The target is the Initiator Rep protein domain-containing protein from *Acinetobacter*, and the binder is a nanobody of 121 residues. Every structure and outcome here is computed, not measured, so real binding may differ. Residues are numbered sequentially along each chain shown.

Target sequence: MHSFSVKELDQLIENDLKEKKKSSKLLIGYKLFNDLMNDPKFYAEVTDSALSATKRKYKNLKIKITTDKYQLHFE
Starting design: QVQLQESGGGLEQPGGSLRLSCATSGVISSFNHVGWYRQAPGKQRELVATFGTDEDKNYADFVEGRFTISRDNAKNTVYLQMNGLRPEDTAVYYCHALRIPPTSYGFPLYWGQGTQVTVSS

Predicted starting complex, target first:
Amino acid sequence: MHSFSVKELDQLIENDLKEKKKSSKLLIGYKLFNDLMNDPKFYAEVTDSALSATKRKYKNLKIKITTDKYQLHFE
Amino acid sequence: QVQLQESGGGLEQPGGSLRLSCATSGVISSFNHVGWYRQAPGKQRELVATFGTDEDKNYADFVEGRFTISRDNAKNTVYLQMNGLRPEDTAVYYCHALRIPPTSYGFPLYWGQGTQVTVSS
Repeated sequence: MHSFSVKELDQLIENDLKEKKKSSKLLIGYKLFNDLMNDPKFYAEVTDSALSATKRKYKNLKIKITTDKYQLHFE
Repeated sequence: QVQLQESGGGLEQPGGSLRLSCATSGVISSFNHVGWYRQAPGKQRELVATFGTDEDKNYADFVEGRFTISRDNAKNTVYLQMNGLRPEDTAVYYCHALRIPPTSYGFPLYWGQGTQVTVSS
């Protein structure tokens, strides 16, 4: 199976912005999130983005980790 | 409470080598990711290397093959072997670790206190 990449995520984020959906959150399944964290640029942005001791962002979207292993959803 | 302690920093000449160590007070294999950041004076902290859950090793572009991250689970220690050191590698190097819970709006980051690496001719 094809692994989902940070480049593919970035394209989805860009498409969401072009459609003016005003999303503020990115729901990411925990296995997908672990896979994305192997990309050093994604890792660095998420770990540098602290809104508080625990809350993180990617490209101005708040991250919520979910129990559906490979979920990817904009809210 | 997780505690991380770095060691192995020091003064080196360009082209030299250092091996950094980070001892953890917990079980190192329980972290989804462990790794190294660095921060030079007046600059933003930047990622150097990570060791992921599937034993993936990942490096920032500036590493250019000169550094190697590794993990010793029996000793609860992560290492950074630094070869081909350059003056621009001068920084405080921080060990960090994190766990990714199955559901959360985020996750805590754990940091060491840092070890100084200085590269000068």

The starting design sits across a helical face of the target and reaches a neighbouring strand. In CDR1, binder Asn32 hydrogen-bonds to target Asn34, while His33 lies against target Met37, Asn38 and Tyr43. In CDR2, Thr50 rests on target Tyr43, and Asp56 and Asn58 both hydrogen-bond to target Asn38. Framework Leu47 covers target Pro40, Tyr43 and Ala44. CDR3 supplies the rest: His96 and Leu98 meet target Tyr43, Ile100 reaches target Phe33 and Ile65, and Phe107 fills a pocket lined by target Phe33, Val46, Arg56 and Ile65.

## Variant 1: glutamine in place of Tyr105

This CDR3 swap leaves predicted binding essentially unchanged, and the starting design remains the best design so far. Tyr105 lies on target Lys64; Gln105 gives that up and only grazes target Thr54. Nearby, binder Thr103 also loses target Thr67. The contact with Lys64 probably contributes little in this pose.

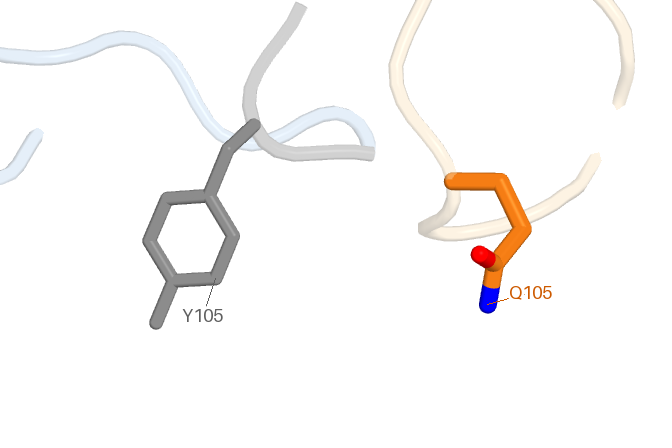
Glutamine in place of Tyr105, with the old side chain gray and the new one orange; no target residue (blue) is close enough to be drawn. Each close-up shows one of several predicted models, with close polar atoms joined by dashes; the discussion ignores those that don't recur across predictions.

## Variant 2: asparagine in place of Asp56

With this single swap in CDR2, predicted affinity increases, and Asn56 is carried forward. Asp56 both hydrogen-bonds to and packs against target Asn38; Asn56 keeps the packing, though the hydrogen bond is absent from this pose. Elsewhere, binder Thr53 gains a hydrogen bond to target Asn34, and the backbones of binder Pro102 and target Thr67 pair. Asparagine is nearly the same size as aspartate but uncharged, which may suit a neutral partner such as Asn38 better.

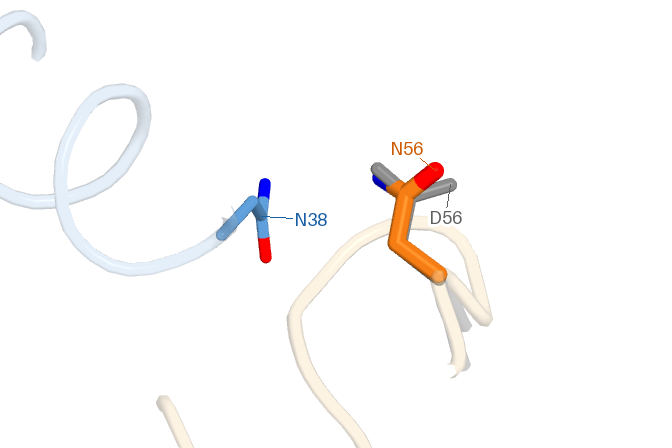
Asparagine in place of Asp56, beside target Asn38.

## Variant 3: tyrosine in place of Gly106 and of Phe107

Computed binding goes down when these two neighbours in CDR3 change together, so neither swap is kept. Before, Gly106 only brushes target Thr54, Lys55 and Ile63, whereas Phe107 is buried among Phe33, Val46, Arg56 and Ile65. The model offers no reliable placement for either tyrosine, so new contacts cannot be compared. A bulky side chain at 106 and an added polar group at 107 are both plausible causes, and the pair does not separate them.

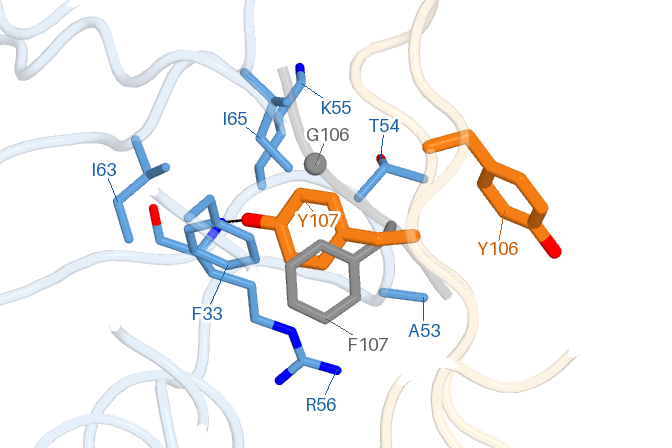
Tyrosine in place of Gly106 and Phe107, with target Phe33, Arg56, Ile63 and Ile65 among the residues drawn.

## Variant 4: isoleucine in place of Leu98, threonine in place of Phe107

This CDR3 pair is predicted to weaken binding, and the best design so far stays as it was. Ile98 still touches target Met37 and Tyr43, as Leu98 does. Thr107 loses all of phenylalanine's packing and keeps only a hydrogen bond from its own backbone to target Arg56. The backbone pairing between binder Ser104 and target Ile65 also disappears. Threonine is probably too small and polar to fill the space left by phenylalanine, though the leucine swap may contribute.

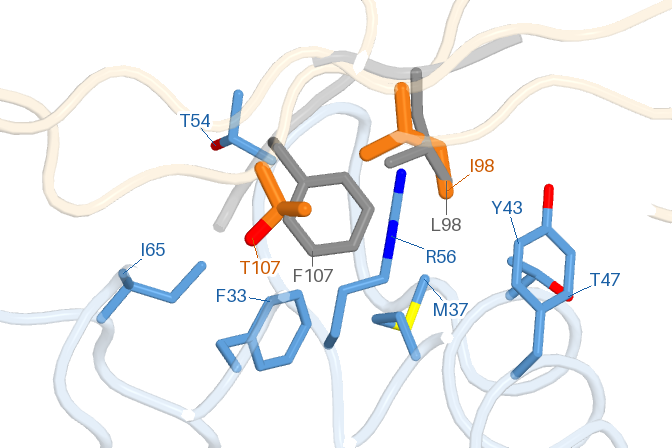
Isoleucine in place of Leu98 and threonine in place of Phe107, with target Phe33, Met37, Tyr43 and Ile65 among the residues drawn.

## Variant 5: tryptophan in place of His33, aspartate in place of Pro108

Predicted binding is improved by this pair, one swap in CDR1 and one in CDR3, and both are carried forward. His33 hydrogen-bonds to the side chain and backbone of target Asn34 and packs against Met37, Asn38 and Tyr43. Trp33 retains the packing and one hydrogen bond to Asn34. Pro108 merely skims target Ala53 and Thr54, and Asp108 has no lasting contact. Meanwhile, binder Tyr105 gains backbone pairing with target Ile65 and packing on Thr66. The larger aromatic surface of tryptophan may help, but the gain belongs to the pair.

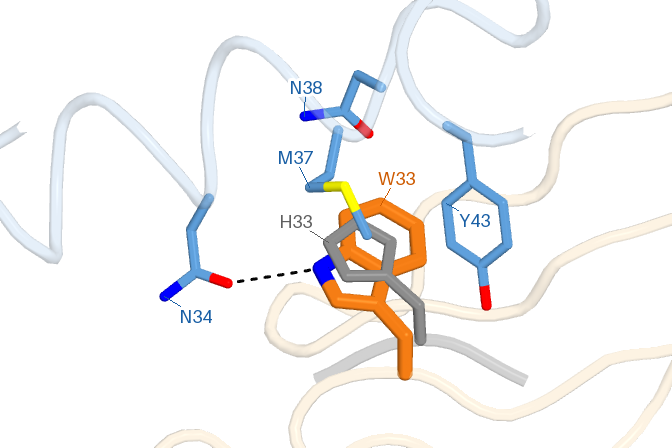
Tryptophan in place of His33, near target Asn34, Met37, Asn38 and Tyr43.

## Variant 6: tyrosine in place of Trp33, glycine in place of Tyr105

Here predicted affinity decreases sharply, and the best design so far is retained. Tyr33 still hydrogen-bonds to target Asn34 and packs on Met37 and Tyr43, but it leaves Asn38. Gly105 keeps its backbone pairing with target Ile65 while losing the side-chain packing on Lys64 and Thr66. Both changes remove aromatic surface, a likely shared cost that cannot be divided between them.

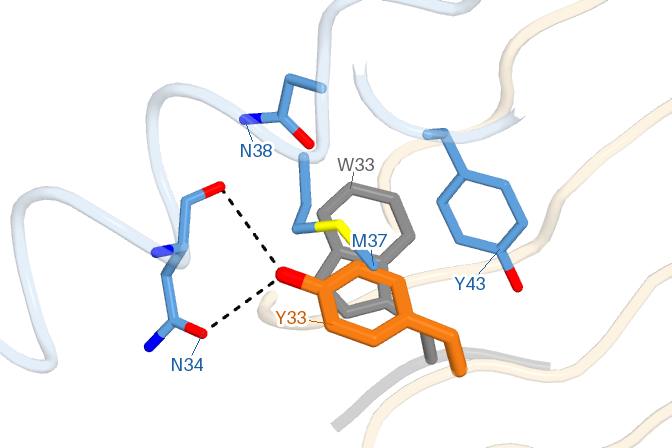
Tyrosine in place of Trp33, near target Asn34, Met37, Asn38 and Tyr43.

## Variant 7: histidine in place of Asn32, tryptophan in place of Ser104

Computed binding goes down with this CDR1 and CDR3 pair, and neither swap is kept. Asn32 is only at the edge of target Asn34, and His32 makes no steady contact. Trp104 gains packing on target Thr67, where Ser104 had just skimmed Ile65. At the same time, binder Trp33 shifts, exchanging its hydrogen bond to Asn34 and packing on Asn38 for packing on Phe33 and Asn34. The bulk at 104 may disturb the surrounding fit more than its new contact repays.

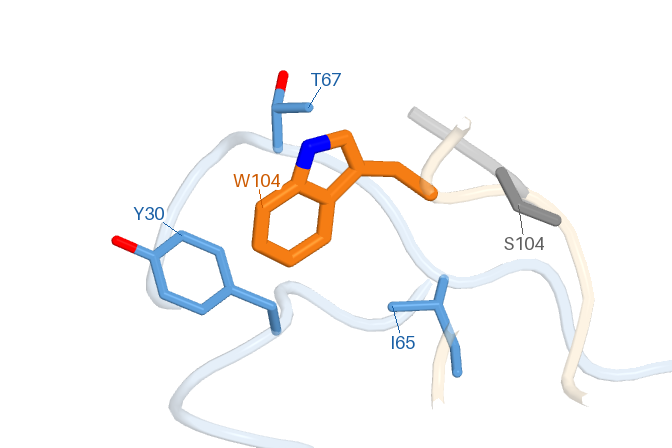
Tryptophan in place of Ser104, with target Tyr30, Ile65 and Thr67.

## Variant 8: valine in place of Thr50, isoleucine in place of Ser104

Together, these CDR2 and CDR3 swaps are predicted to weaken binding; the best design so far does not change. Val50 stays on target Tyr43, as Thr50 does. Ile104 packs on target Ile65, Thr66 and Thr67, far more than serine touches. Yet Trp33 again loses its hydrogen bond to Asn34 and its packing on Asn38. The local gains evidently do not offset the losses in the model, and which swap is responsible remains open.

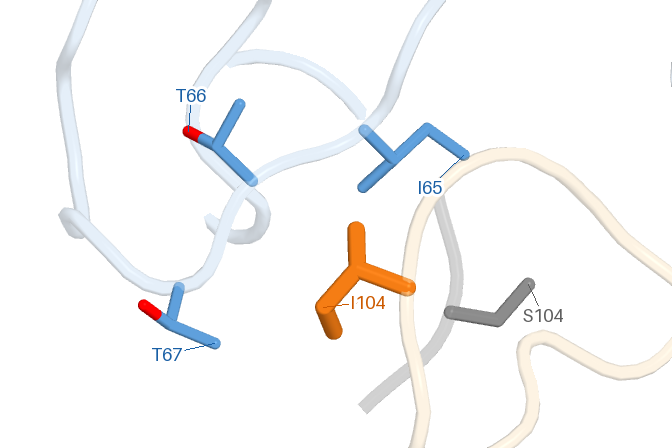
Isoleucine in place of Ser104, with target Ile65, Thr66 and Thr67.

## Variant 9: phenylalanine in place of Trp33, tryptophan in place of Leu109

Predicted binding is greatly reduced by this pair, so Trp33 and Leu109 both remain. Phe33 packs on target Asn34, Met37, Asn38 and Tyr43 but lacks the hydrogen bond to Asn34, which its purely hydrocarbon side chain cannot make. Trp109 keeps Thr47 and loses Arg56. Binder Tyr105 also gives up its backbone pairing with target Ile65 and its packing on Thr66. The lost hydrogen bond may matter, but the swap at 109 is an equally possible source of the drop.

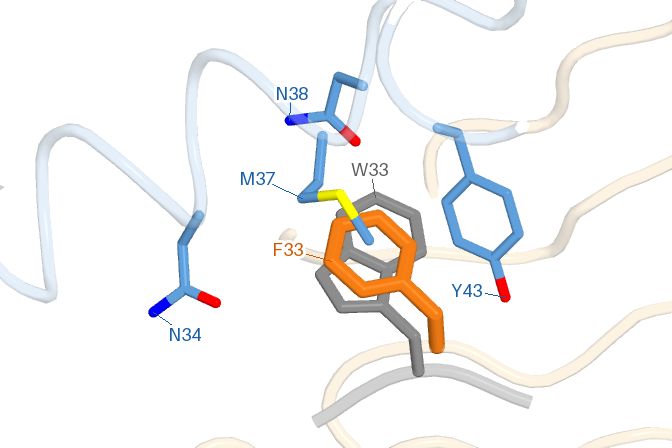
Phenylalanine in place of Trp33, near target Asn34, Met37, Asn38 and Tyr43.

## Variant 10: methionine in place of Gly106

This lone CDR3 swap lowers computed binding, and Gly106 stays. Glycine only grazes target Ile65, while Met106 packs on target Ala53. In exchange, binder Trp33 loses its hydrogen bond to Asn34, and Asn58 trades packing on Asn38 for a hydrogen bond to that residue's backbone. There seems to be little room for a long side chain at 106.

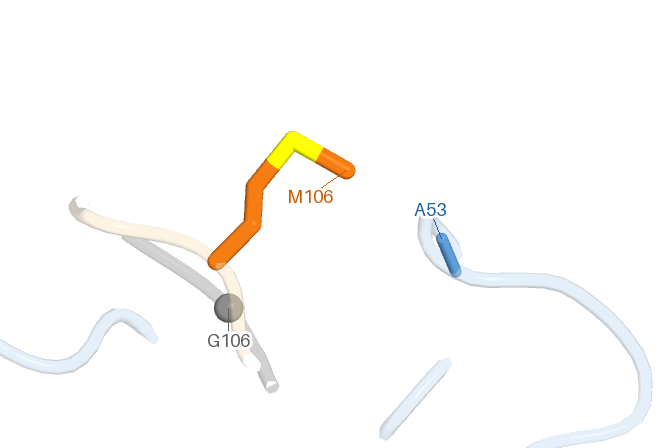
Methionine in place of Gly106, with target Ala53.

## Variant 11: phenylalanine in place of Asn58, asparagine in place of His96

Predicted affinity decreases by a large margin for this CDR2 and CDR3 pair, and neither is carried forward. Asn58 packs on target Asn38, while His96 hydrogen-bonds to and packs on target Tyr43. The model does not settle on a dependable pose for the new residues, so their contacts say nothing firm. Replacing a polar residue with a greasy one at 58 and losing the aromatic ring at 96 could each be harmful.

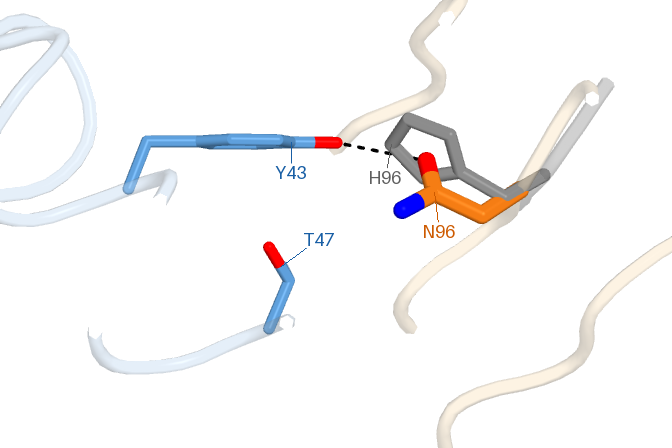
Asparagine in place of His96, with target Tyr43 and Thr47.

## Variant 12: threonine in place of Asn32, phenylalanine in place of Trp33

Both swaps lie in CDR1, and together they reduce predicted binding; the best design so far stands. Thr32 skims target Asn34 just as Asn32 does. Phe33 keeps the packing on Met37, Asn38 and Tyr43 but not the hydrogen bond to Asn34. That missing polar contact is a reasonable suspect, as it also is for the other variant with phenylalanine here, though again a second swap is present.

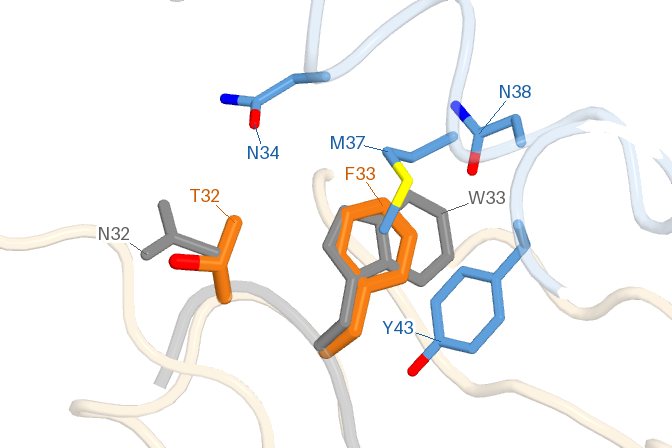
Threonine in place of Asn32 and phenylalanine in place of Trp33, near target Asn34, Met37, Asn38 and Tyr43.

## Variant 13: serine in place of Asn56, asparagine in place of Gly106

This CDR2 and CDR3 pair is predicted to weaken binding, and is set aside. Ser56 preserves the hydrogen bond to target Asn38. Asn106 brushes target Lys55 where glycine brushes Ile65, and framework Tyr37 even gains packing on Thr47. The listed contacts hardly change, so they do not account for the loss.

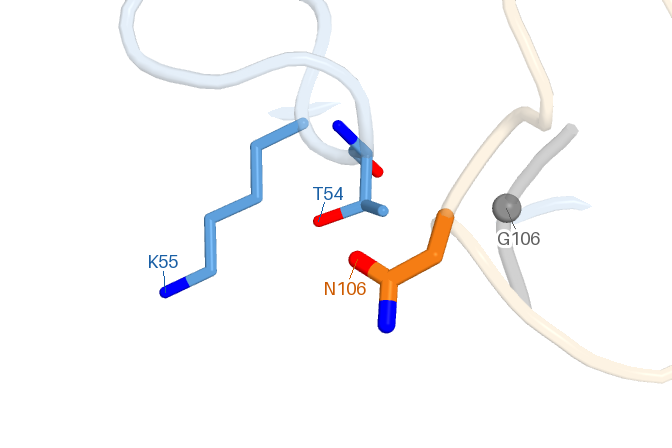
Asparagine in place of Gly106, with target Thr54 and Lys55.

## Variant 14: leucine in place of Thr50

Changed alone, this CDR2 position brings a large drop in computed binding, and Thr50 is kept. Threonine packs on target Tyr43; leucine has no trustworthy placement in the model. Its greater bulk probably does not fit the space beside Tyr43.

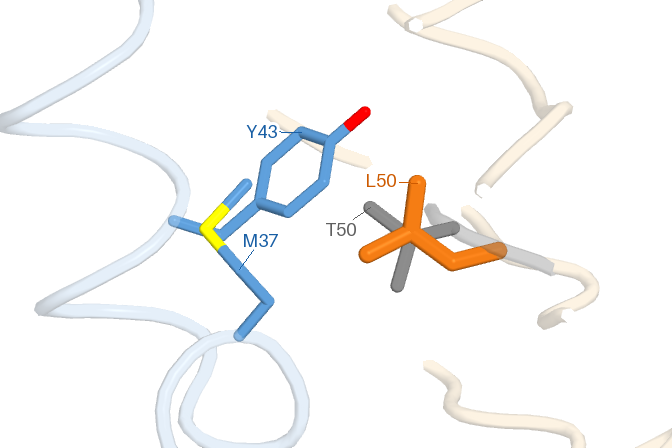
Leucine in place of Thr50, with target Met37 and Tyr43.

## Variant 15: histidine in place of Trp33, aspartate in place of Asn56

These swaps restore the starting residues at both positions, and predicted binding is much reduced; Trp33 and Asn56 remain. His33 hydrogen-bonds to the side chain and backbone of target Asn34 and holds the same packing as tryptophan. Asp56 hydrogen-bonds to and packs on Asn38. Although contacts look at least as numerous, binder Leu109 loses Arg56. Less aromatic surface at 33 and a restored charge at 56 may both count, without any way to apportion the effect.

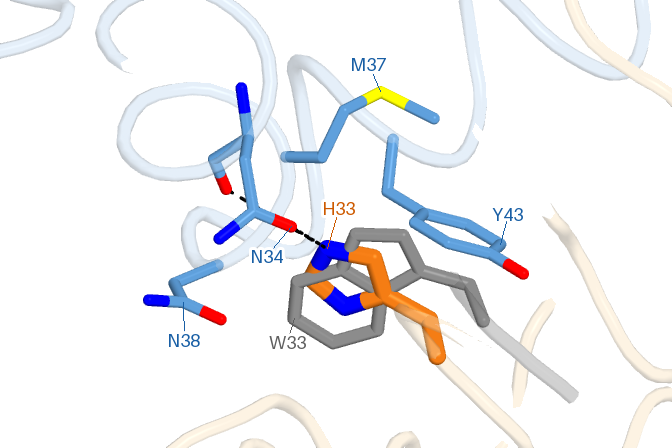
Histidine in place of Trp33, near target Asn34, Met37, Asn38 and Tyr43.

## Variant 16: valine in place of Ile100, threonine in place of Tyr105

Predicted affinity decreases with this CDR3 pair, leaving the best design so far in place. Val100 still packs on target Phe33 and Ile65. Thr105 loses tyrosine's packing on Lys64 and Thr66 and the backbone pairing with Ile65, only skimming the strand. The smaller side chain at 105 is the more visible loss, but valine's slight trimming could also contribute.

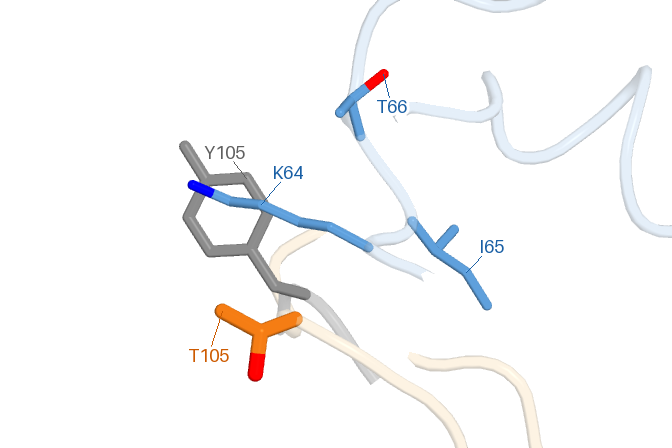
Threonine in place of Tyr105, with target Lys64, Ile65 and Thr66.

## Variant 17: tryptophan in place of Phe107

On its own, this CDR3 swap causes a large fall in computed binding, and Phe107 stays. Phenylalanine packs on target Phe33, Val46, Arg56 and Ile65. Trp107 keeps Val46 and Arg56, with a hydrogen bond from its backbone to Arg56, but loses Phe33 and Ile65. The pocket is probably too small for the larger ring system.

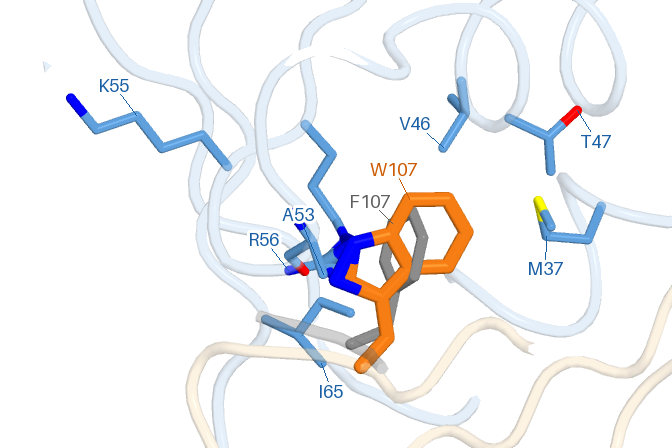
Tryptophan in place of Phe107, with target Val46, Arg56 and Ile65 among the residues drawn.

## Variant 18: aspartate in place of Asn32, valine in place of Pro101

This CDR1 and CDR3 pair is predicted to strengthen binding by a wide margin, and both swaps are carried forward. Asp32 only grazes target Asn34, as Asn32 does, and neither Pro101 nor Val101 holds a steady target contact. Elsewhere, binder Leu98 gains Met37, Ile100 gains Asn34, and Asn58 gains a hydrogen bond to the backbone of Asn38, while Leu109 loses Arg56. These modest shifts do not clearly explain so large a gain.

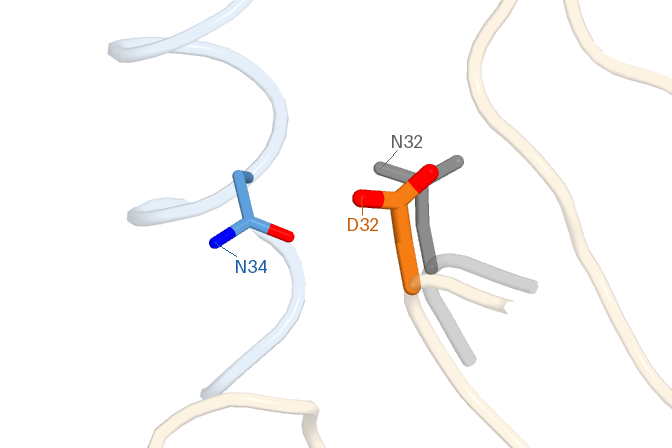
Aspartate in place of Asn32, with target Asn34.

## The final design

The last variant is the best overall, with predicted binding far stronger than the starting design's. It differs from the start by Asp32, Trp33, Asn56, Val101 and Asp108.

Final design: QVQLQESGGGLEQPGGSLRLSCATSGVISSFDWVGWYRQAPGKQRELVATFGTDENKNYADFVEGRFTISRDNAKNTVYLQMNGLRPEDTAVYYCHALRIVPTSYGFDLYWGQGTQVTVSS

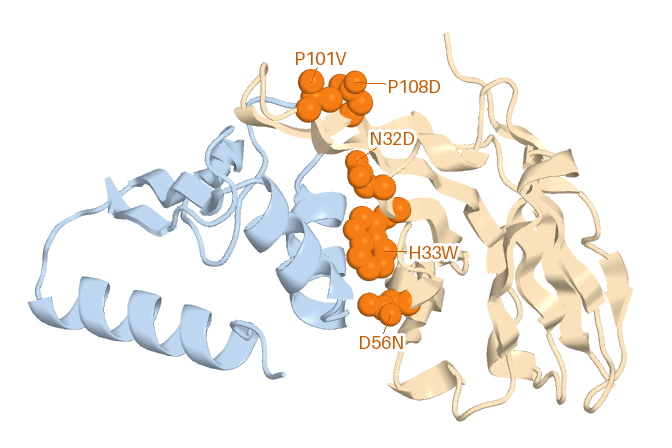
The whole final complex, with the target pale blue, the binder pale orange and the side chains that differ from the start as orange spheres.

## What this target wants from a binder

The predictions favor a large aromatic residue at 33 that also hydrogen-bonds to target Asn34. Tryptophan is preferred over histidine, tyrosine and phenylalanine, although every test there included a second swap. At 56, a neutral asparagine facing target Asn38 is favored over aspartate, a result seen in isolation; serine did worse only alongside another change.

Phenylalanine at 107 is the clearest CDR3 anchor, filling the pocket around target Phe33, Val46, Arg56 and Ile65. Tryptophan alone is predicted to be much worse there, and tyrosine and threonine fared poorly in pairs. Next to it, glycine at 106 is best left small: methionine alone lowers predicted binding. At 50, compact threonine suits target Tyr43, and leucine is best avoided.

Other lessons are looser. Asn58 and His96 supply polar contacts to Asn38 and Tyr43, and replacing both together is costly in the model. Tyr105 was expendable in the starting design, but its replacements coincided with losses once Trp33 was present. Larger residues at 104 added contacts without improving predicted binding, a reminder that more contact is not always better. Finally, Asp32 and Val101 are favored as a pair, for reasons the contacts leave open.